Designing a nanobody against an archaeal core-binding domain

A protein surface that mixes acids, bases and hydrocarbon poses an awkward problem: a binder must cover the nonpolar parts while finding acceptable neighbors for the charges it displaces from water. The largely helical site considered here, on a core-binding (CB) domain-containing protein from a Candidatus Bathyarchaeota archaeon, offered such a mixture of glutamates, arginines, leucines and alanines. Every structure and binding outcome described below was computed, and none was measured.

Target sequence: MSGKPSEELRSIAETYGELRLQAEASARRMKECSKTLFKAFLRYVEKRRGEGATVQELLQAFLTEELGLDGEQDRGTRLSLARRFYALAAKRPRSPAEQASLLQYLEKEP

Starting nanobody (VHH): QVQLQESGGGLVQAGGSLRLSCAASGSTSGIYPMGWYRQAPGKQRELVAAIRISARTEYANSVKGRFTISRDNAANTVYLQMNSLKPEDTAVYYCNVIRYDDNFYKNDYWGQGTQVTVSS

A model of the two together, with the target as the first chain:
Amino acid sequence: MSGKPSEELRSIAETYGELRLQAEASARRMKECSKTLFKAFLRYVEKRRGEGATVQELLQAFLTEELGLDGEQDRGTRLSLARRFYALAAKRPRSPAEQASLLQYLEKEP
Amino acid sequence: QVQLQESGGGLVQAGGSLRLSCAASGSTSGIYPMGWYRQAPGKQRELVAAIRISARTEYANSVKGRFTISRDNAANTVYLQMNSLKPEDTAVYYCNVIRYDDNFYKNDYWGQGTQVTVSS
């Protein structure tokens, strides 16, 4: 009797461990996808430079028009990609002037 | 937080033309998707024309070649030029604006509508 609850708890813990490893693998895959999409976004911004849209408007256009993430069900993906793009932009090694410009380029000032 | 005011509707003979305008006011800064929908009595509201942030346009098959959507970003105004009008174009025409907030929630804004009546 005392071993039966312990066996159940150990089984739950093993399931948790398997799910944690799967989540970590999925997180690495998402990070790789986001890097590919970020490069595409930078090319999209460069292609549309001078057309009057801000980088924030181009981000919205990229996510909702180029990637087609324009539904209610896509909100989480839109937000997740935007956050990863900001993080990737902040991490690129550059001169301080280039880094500051890129961050402003990817952010809307309050 | 966005108010839309349509204008330009009315009565016109078949083959005639009308130009609809929709001015957005309130929290309207920037470039955002805008469009025109219509609803005839007893029918569902349908897309007529849309213009995206990228300025790419989309039209219902029934209006291609006759209707043209355009936008003045500085005036926050979208237009629908309607040529070669047919009785089947008779409907209330609604302006639509889509805004995404800082958390990427999608918000649709609608005008009150303007009546277009095309007589045979």

Residues are numbered sequentially along each chain, without an antibody numbering scheme. In the starting model, the binder's CDR1 and CDR2 loops lay against the target around E57 to E66, while CDR3 reached toward target R75 to A82. Each step made one or more replacements in the reference, meaning the best design so far, and was compared with it.

Step 1. As a result of I53L, predicted affinity decreased. In CDR2, the isoleucine had rested against target E57, Q60 and A61, with a backbone hydrogen bond to E65. Leucine kept that bond and added one to target R48, but left Q60. Elsewhere, binder Y100 gained a backbone hydrogen bond to Q60, while binder I31 lost its packing against target A53 and E57. Moving a side-chain branch apparently disturbed the fit of the neighboring loop too, and the starting design remained the reference.

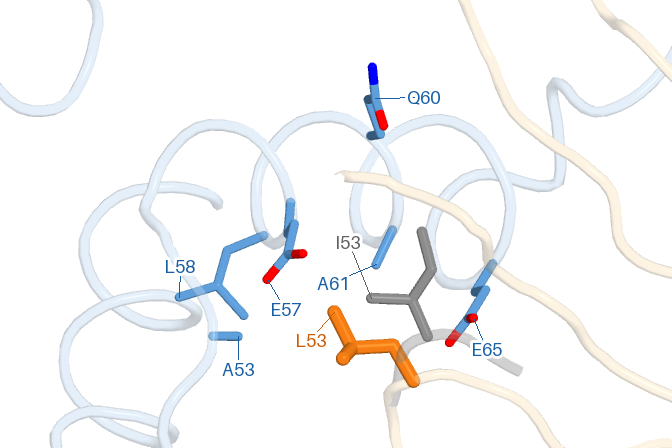
I53L is shown near target E57, Q60, A61 and E65, with the old side chain gray, the new one orange and target residues blue. In every panel, a dashed line is a polar contact in that particular model; the discussion ignores those that don't recur across predictions.

Step 2. Under P33K and I53L together, modelled affinity for the target went down sharply. Binder P33, in CDR1, had only grazed target E65. A lysine might seem a natural partner for that acid, but the variant could not be placed reliably on the target. Losing proline's rigidity may have compounded the cost of the leucine. Neither replacement was kept.

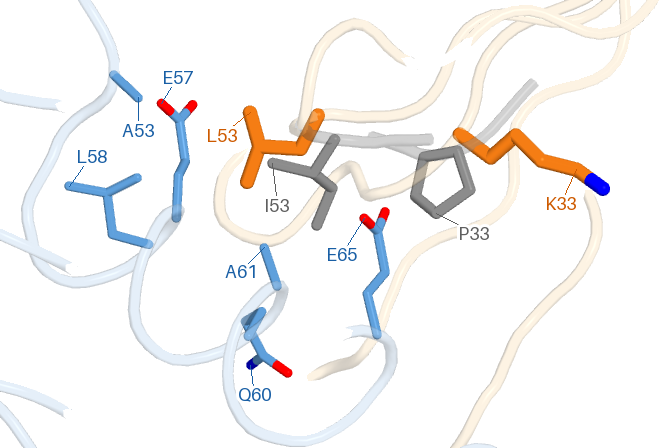
P33K and I53L are shown with target E57, Q60, A61 and E65.

Step 3. Per the model, R56G probably did not alter affinity for the target. The CDR2 arginine had formed a salt bridge with target E66, whereas glycine made no lasting contact. The bridge therefore seemed to contribute little, as can happen when water competes for both charges. With no gain, the reference kept R56.

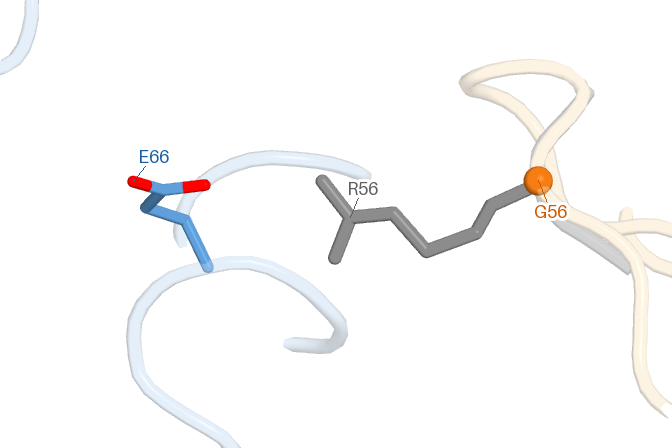
R56G is shown beside target E66.

Step 4. Next to the reference, the variant with I31L and Y105N was predicted to bind far worse. Binder I31 had covered target A53 and E57 and bonded to E57 through its backbone, while Y105 in CDR3 had leaned on target R75. No dependable pose emerged. Packing was altered in separate loops at once, so the loss could not be assigned to either replacement, and both were dropped.

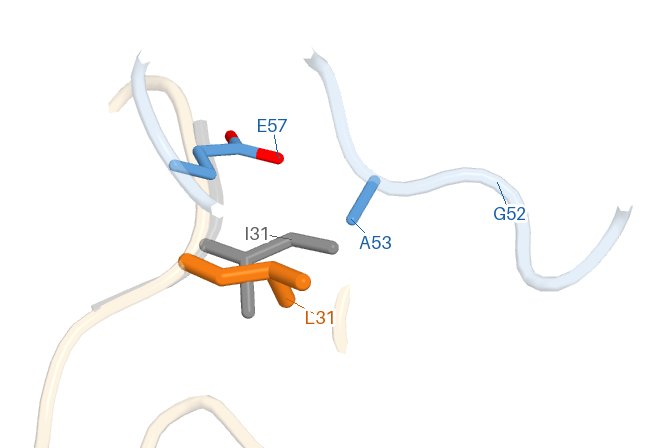
I31L is shown against target G52, A53 and E57.

Step 5. When S54D was put into the binder, computed affinity fell. The CDR2 serine had hydrogen-bonded to target E65, with backbone bonds to E65 and R48. Aspartate traded these for a salt bridge to R48 and both packing and a hydrogen bond with target Y44. It also brought negative charge close to target E65 and E66, while binder R56 came near the like-charged R48. Repulsion and lost bonds plausibly outweighed the new pairings, and serine stayed.

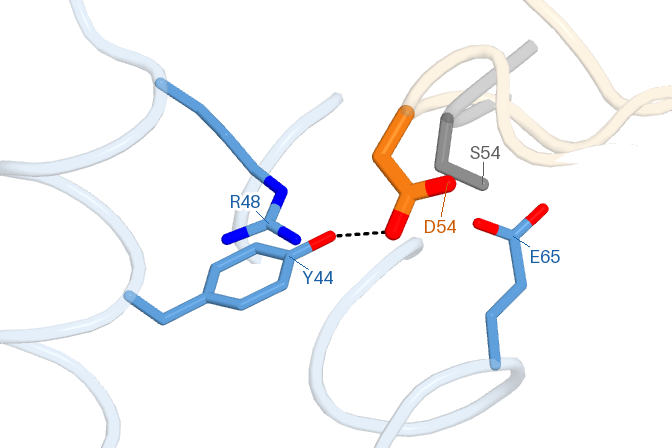
S54D is shown among target Y44, R48 and E65.

Step 6. As a result of R52M and I53Y, expected affinity decreased. Binder R52 had lain against target E65, which methionine scarcely reached. Tyrosine at 53 retained only the contact with target A61 and lost the backbone bond to E65. Binder Y100 picked up hydrogen bonds to target Q60 and D70, but binder I31 no longer packed against E57. CDR2 seemed to sit less snugly, and the pair was set aside.

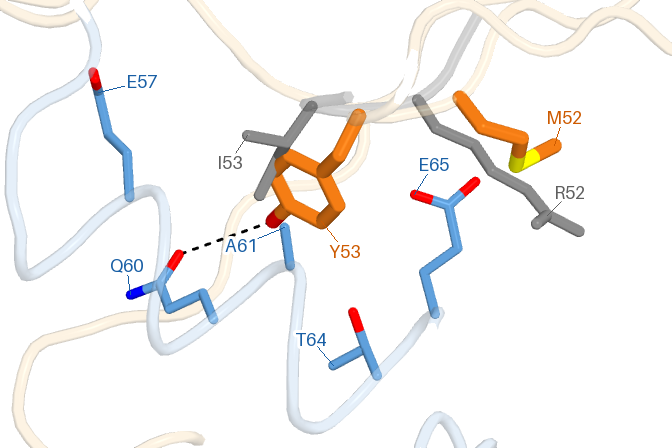
R52M and I53Y are shown with target E57, Q60, A61, T64 and E65.

Step 7. Under Y100R and Y105E, predicted affinity went down steeply. These CDR3 tyrosines had lain against the target, Y100 on T64 and R78 and Y105 on R75. The variant had no trustworthy bound arrangement. Aromatic rings offer flat surfaces to arginine side chains, which flexible, charged substitutes may have failed to reproduce. Both tyrosines stayed.

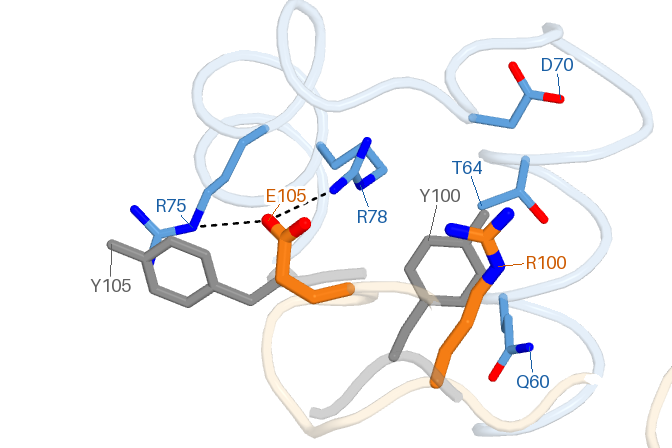
Y100R and Y105E are shown near target T64, R75 and R78.

Step 8. Per the model, K106E probably lowered affinity greatly. The CDR3 lysine had donated a hydrogen bond to the backbone of target D70, and with glutamate no convincing complex formed. A carboxylate cannot donate that bond and would face an acidic stretch of the target, either of which could explain the loss. Lysine was retained.

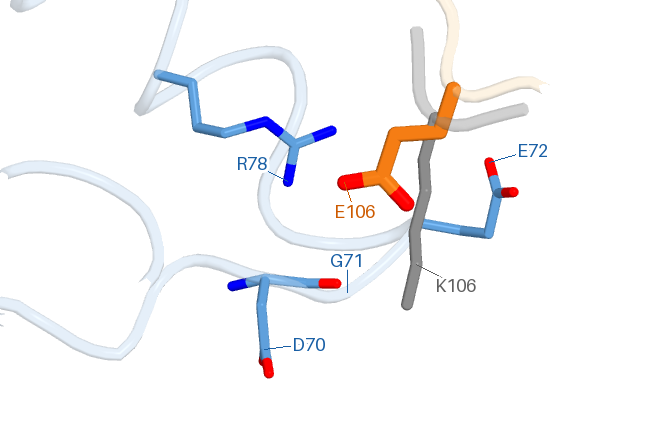
K106E is shown near target D70, G71, E72 and R78, with the variant laid onto the earlier design's pose.

Step 9. Next to the reference, the R56Y variant was predicted to bind about equally well. Tyrosine gave up the salt bridge to target E66 and found no stable contact of its own. A large ring and a bare glycine had now fared alike, suggesting that this position was tolerant. The reference was unchanged.

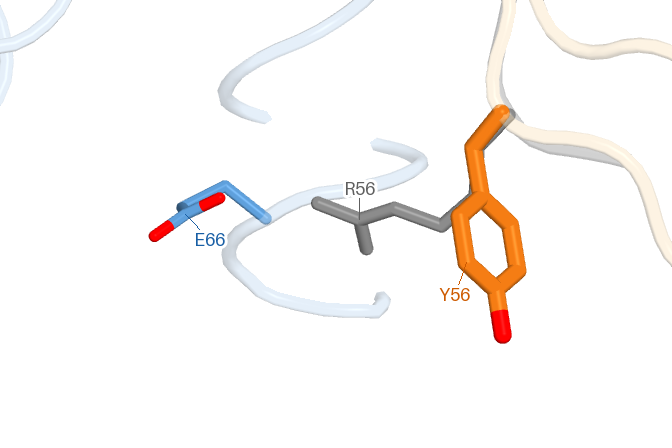
R56Y is shown next to target E66.

Step 10. When N103H and Y105N were put into CDR3, modelled affinity fell. Histidine preserved the backbone hydrogen bond that N103 had made to target R75. Asparagine at 105 still touched R75 and even added a hydrogen bond to it. These contacts did not explain the decline, although giving up the tyrosine's broad ring may have mattered. Neither replacement was adopted.

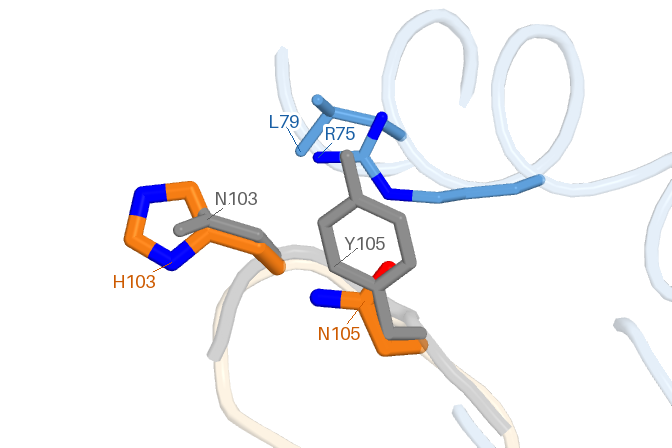
N103H and Y105N are shown with target R75 and L79.

Step 11. As a result of I53T and Y105H, computed affinity decreased greatly. Threonine shortened the side chain lying on target E57, Q60 and A61 and made it more polar, while histidine offered target R75 a smaller ring. The model found no reliable pose. Either change could have weakened packing, and both were discarded.

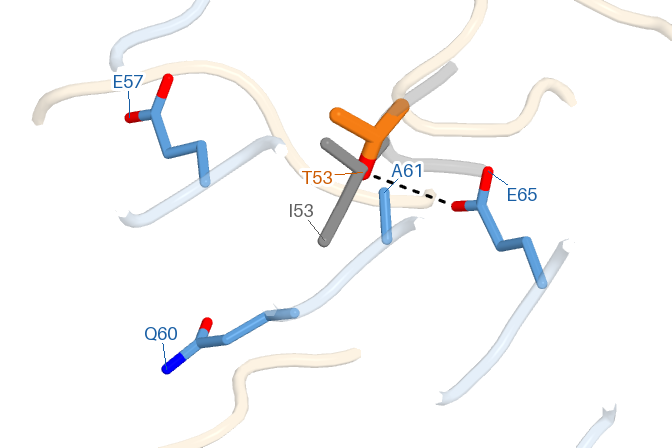
I53T is shown with target E57, Q60, A61 and E65.

Step 12. Under Y100T, expected affinity went down sharply. The tyrosine had spanned target T64 and R78, and without it the binder's placement became uncertain. Because this replacement came alone, it showed that position 100 mattered in its own right, probably because threonine lacked the ring's reach and area. Y100 remained.

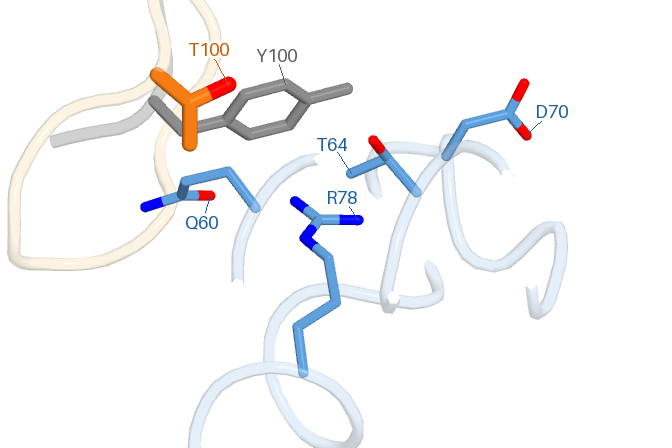
Y100T is shown near target Q60, T64, D70 and R78.

Step 13. Per the model, R52K and N103R together probably boosted affinity. Lysine lay against target E65 as arginine had, preserving a positive charge beside the acid. The new arginine in CDR3 kept the backbone hydrogen bond to target R75. These unchanged contacts left the gain unexplained, and neither replacement could be credited alone. The double variant became the reference.

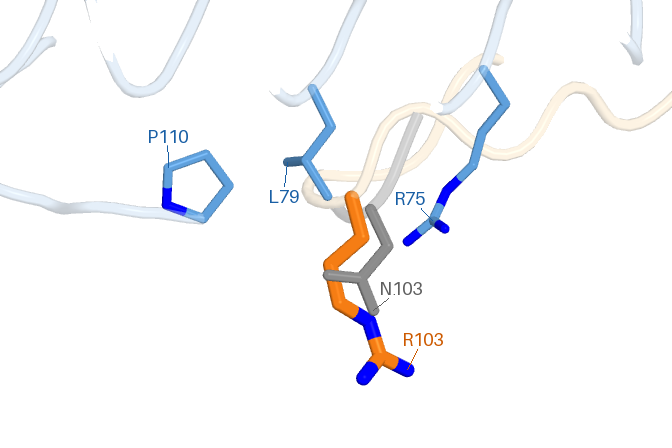
N103R is shown with target R75, L79 and P110.

Step 14. Next to the new reference, the variant with G30Y and D102G was predicted to bind far worse. Binder G30 in CDR1 had just brushed target E57, and D102 in CDR3 had rested on target P110. No credible pose remained. Removing a glycine from one loop and adding one to another may have changed the shapes of both, and the pair was rejected.

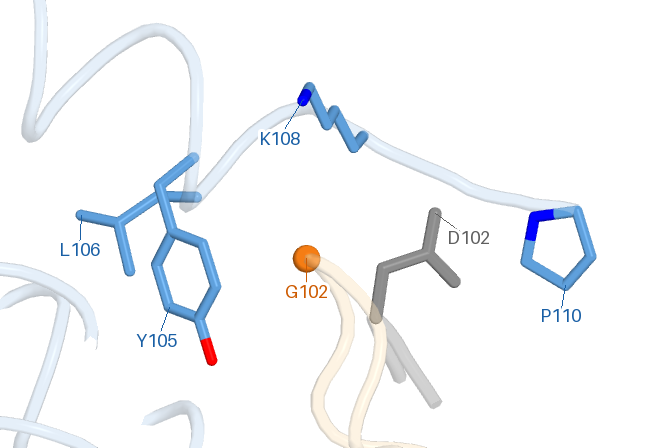
D102G is shown near the target's Y105, L106, K108 and P110.

Step 15. When R56N was put into the binder, predicted affinity held. Like glycine and tyrosine before it, asparagine lost the salt bridge with target E66 and made no persistent contact. This strengthened the inference that the bridge was dispensable, but gave no reason to change the reference.

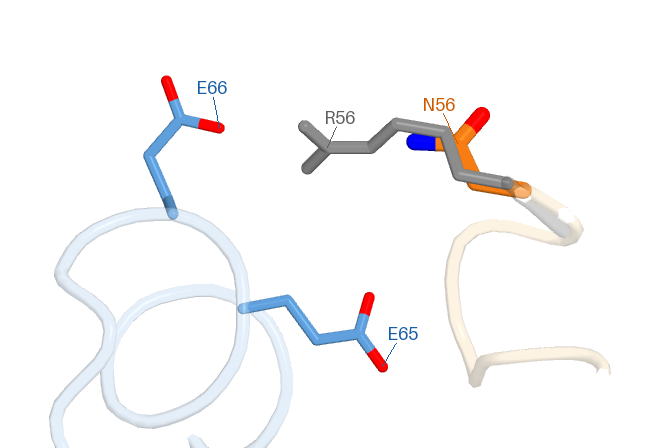
R56N is shown beside target E65 and E66.

Step 16. As a result of I53T and Y100D, modelled affinity decreased steeply. In the reference, binder I53 lay against target Q60, A61 and E65, and Y100 against T64 and R78. The variant could not be positioned with confidence. Both replacements removed nonpolar surface, and any attraction between aspartate and R78 evidently did not compensate. Neither was carried forward.

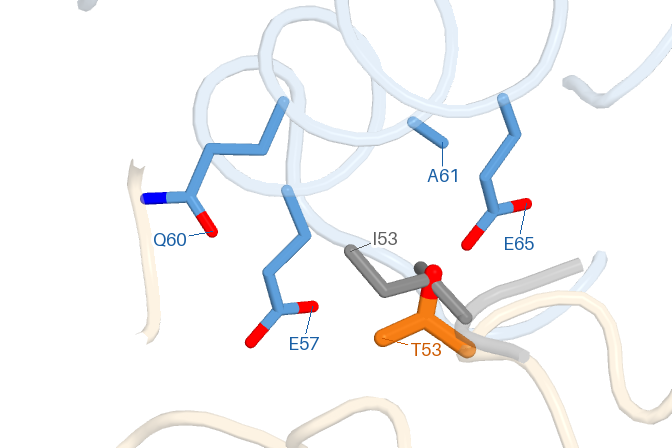
I53T is shown near target E57, Q60, A61 and E65, with the variant laid onto the earlier design's pose.

Step 17. Under I53L, now in the binder carrying K52 and R103, computed affinity went down greatly. Isoleucine had fitted against target Q60, A61 and E65, but leucine yielded no dependable complex. The contacts did not reveal why the penalty exceeded that in step 1, though both results suggested that shape mattered here as well as hydrophobicity. Isoleucine stayed.

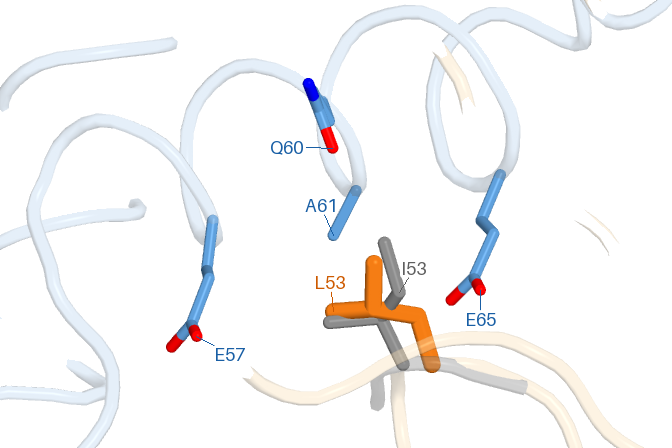
I53L is shown against target E57, Q60, A61 and E65.

Step 18. Per the model, K52D and D102N probably lowered affinity by a wide margin. Binder K52 had lain on target E65 and D102 on target P110, and the variant lacked a reliable pose. Setting aspartate beside E65 was a plausible source of repulsion, although neutralizing position 102 could also have contributed. The reference stood.

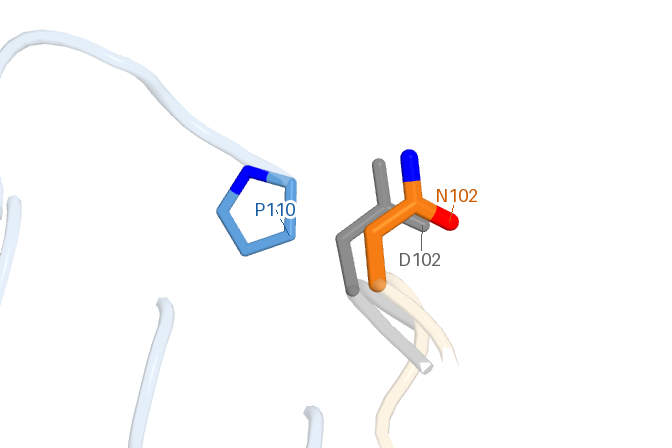
D102N is shown beside target P110, with the variant laid onto the earlier design's pose.

Step 19. Next to the reference, the F104W variant was predicted to bind better. The CDR3 phenylalanine had nestled among target L59, L63, R78, L79 and A82, with a backbone hydrogen bond to R78. Tryptophan kept all of this and also reached target Q60. Binder Y100 gained packing against Q60 as well, and R56 added a hydrogen bond to the backbone of target E65. The larger ring seemed to fill this mostly nonpolar patch more fully, and the replacement was kept.

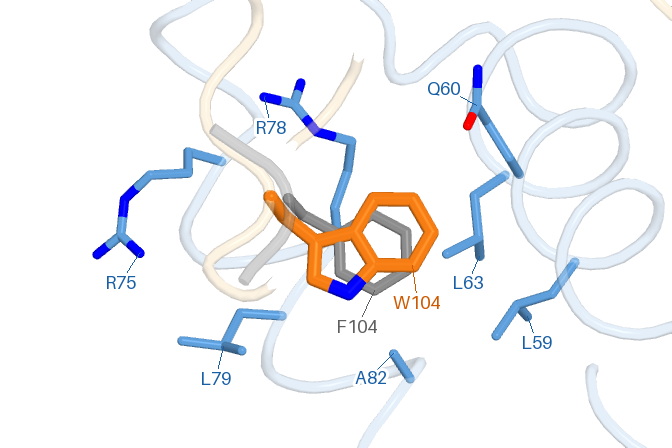
F104W is shown among target L59, Q60, L63, R78, L79 and A82.

The best design overall carried R52K, N103R and F104W. It was predicted to bind far better than the starting nanobody, with moderate confidence in the modelled interface.

Final sequence: QVQLQESGGGLVQAGGSLRLSCAASGSTSGIYPMGWYRQAPGKQRELVAAIKISARTEYANSVKGRFTISRDNAANTVYLQMNSLKPEDTAVYYCNVIRYDDRWYKNDYWGQGTQVTVSS

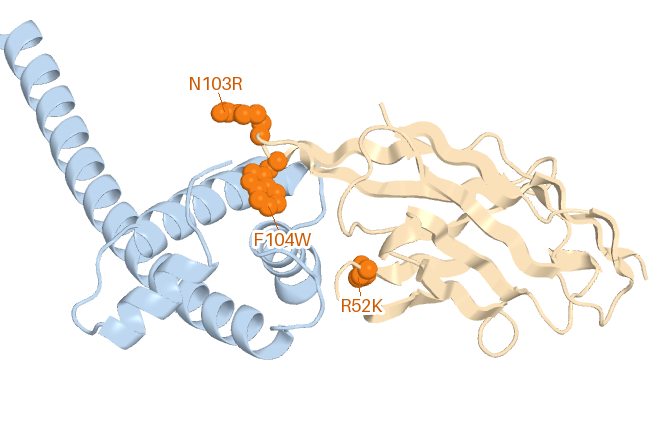
The whole final complex is shown with the target pale blue, the binder pale orange and the side chains that differ from the start as orange spheres.

For this target, the predictions favored aromatic packing from CDR3: tryptophan at binder position 104 against the leucine-rich patch, and tyrosine at 100 across target Q60, T64 and R78. They also favored lysine at 106, able to donate a hydrogen bond to target D70. In CDR2 they preferred isoleucine at 53 against target Q60 and A61, with a small neutral serine at 54 bonding to E65. Binder K52 and R103 were favored as a pair, even though R103 ended up near the like charges of target R75 and R83. Keeping binder I31 and Y105 also looked prudent, though they were only ever replaced alongside other residues. Position 56 was tolerant despite its salt bridge.

The predictions argued against placing acids near target E65, E66 or D70, shrinking the ring at binder position 100, and reshaping the side chain at 53. New hydrogen bonds or salt bridges did not by themselves signal improvement, and the favored designs preserved the close packing already in place.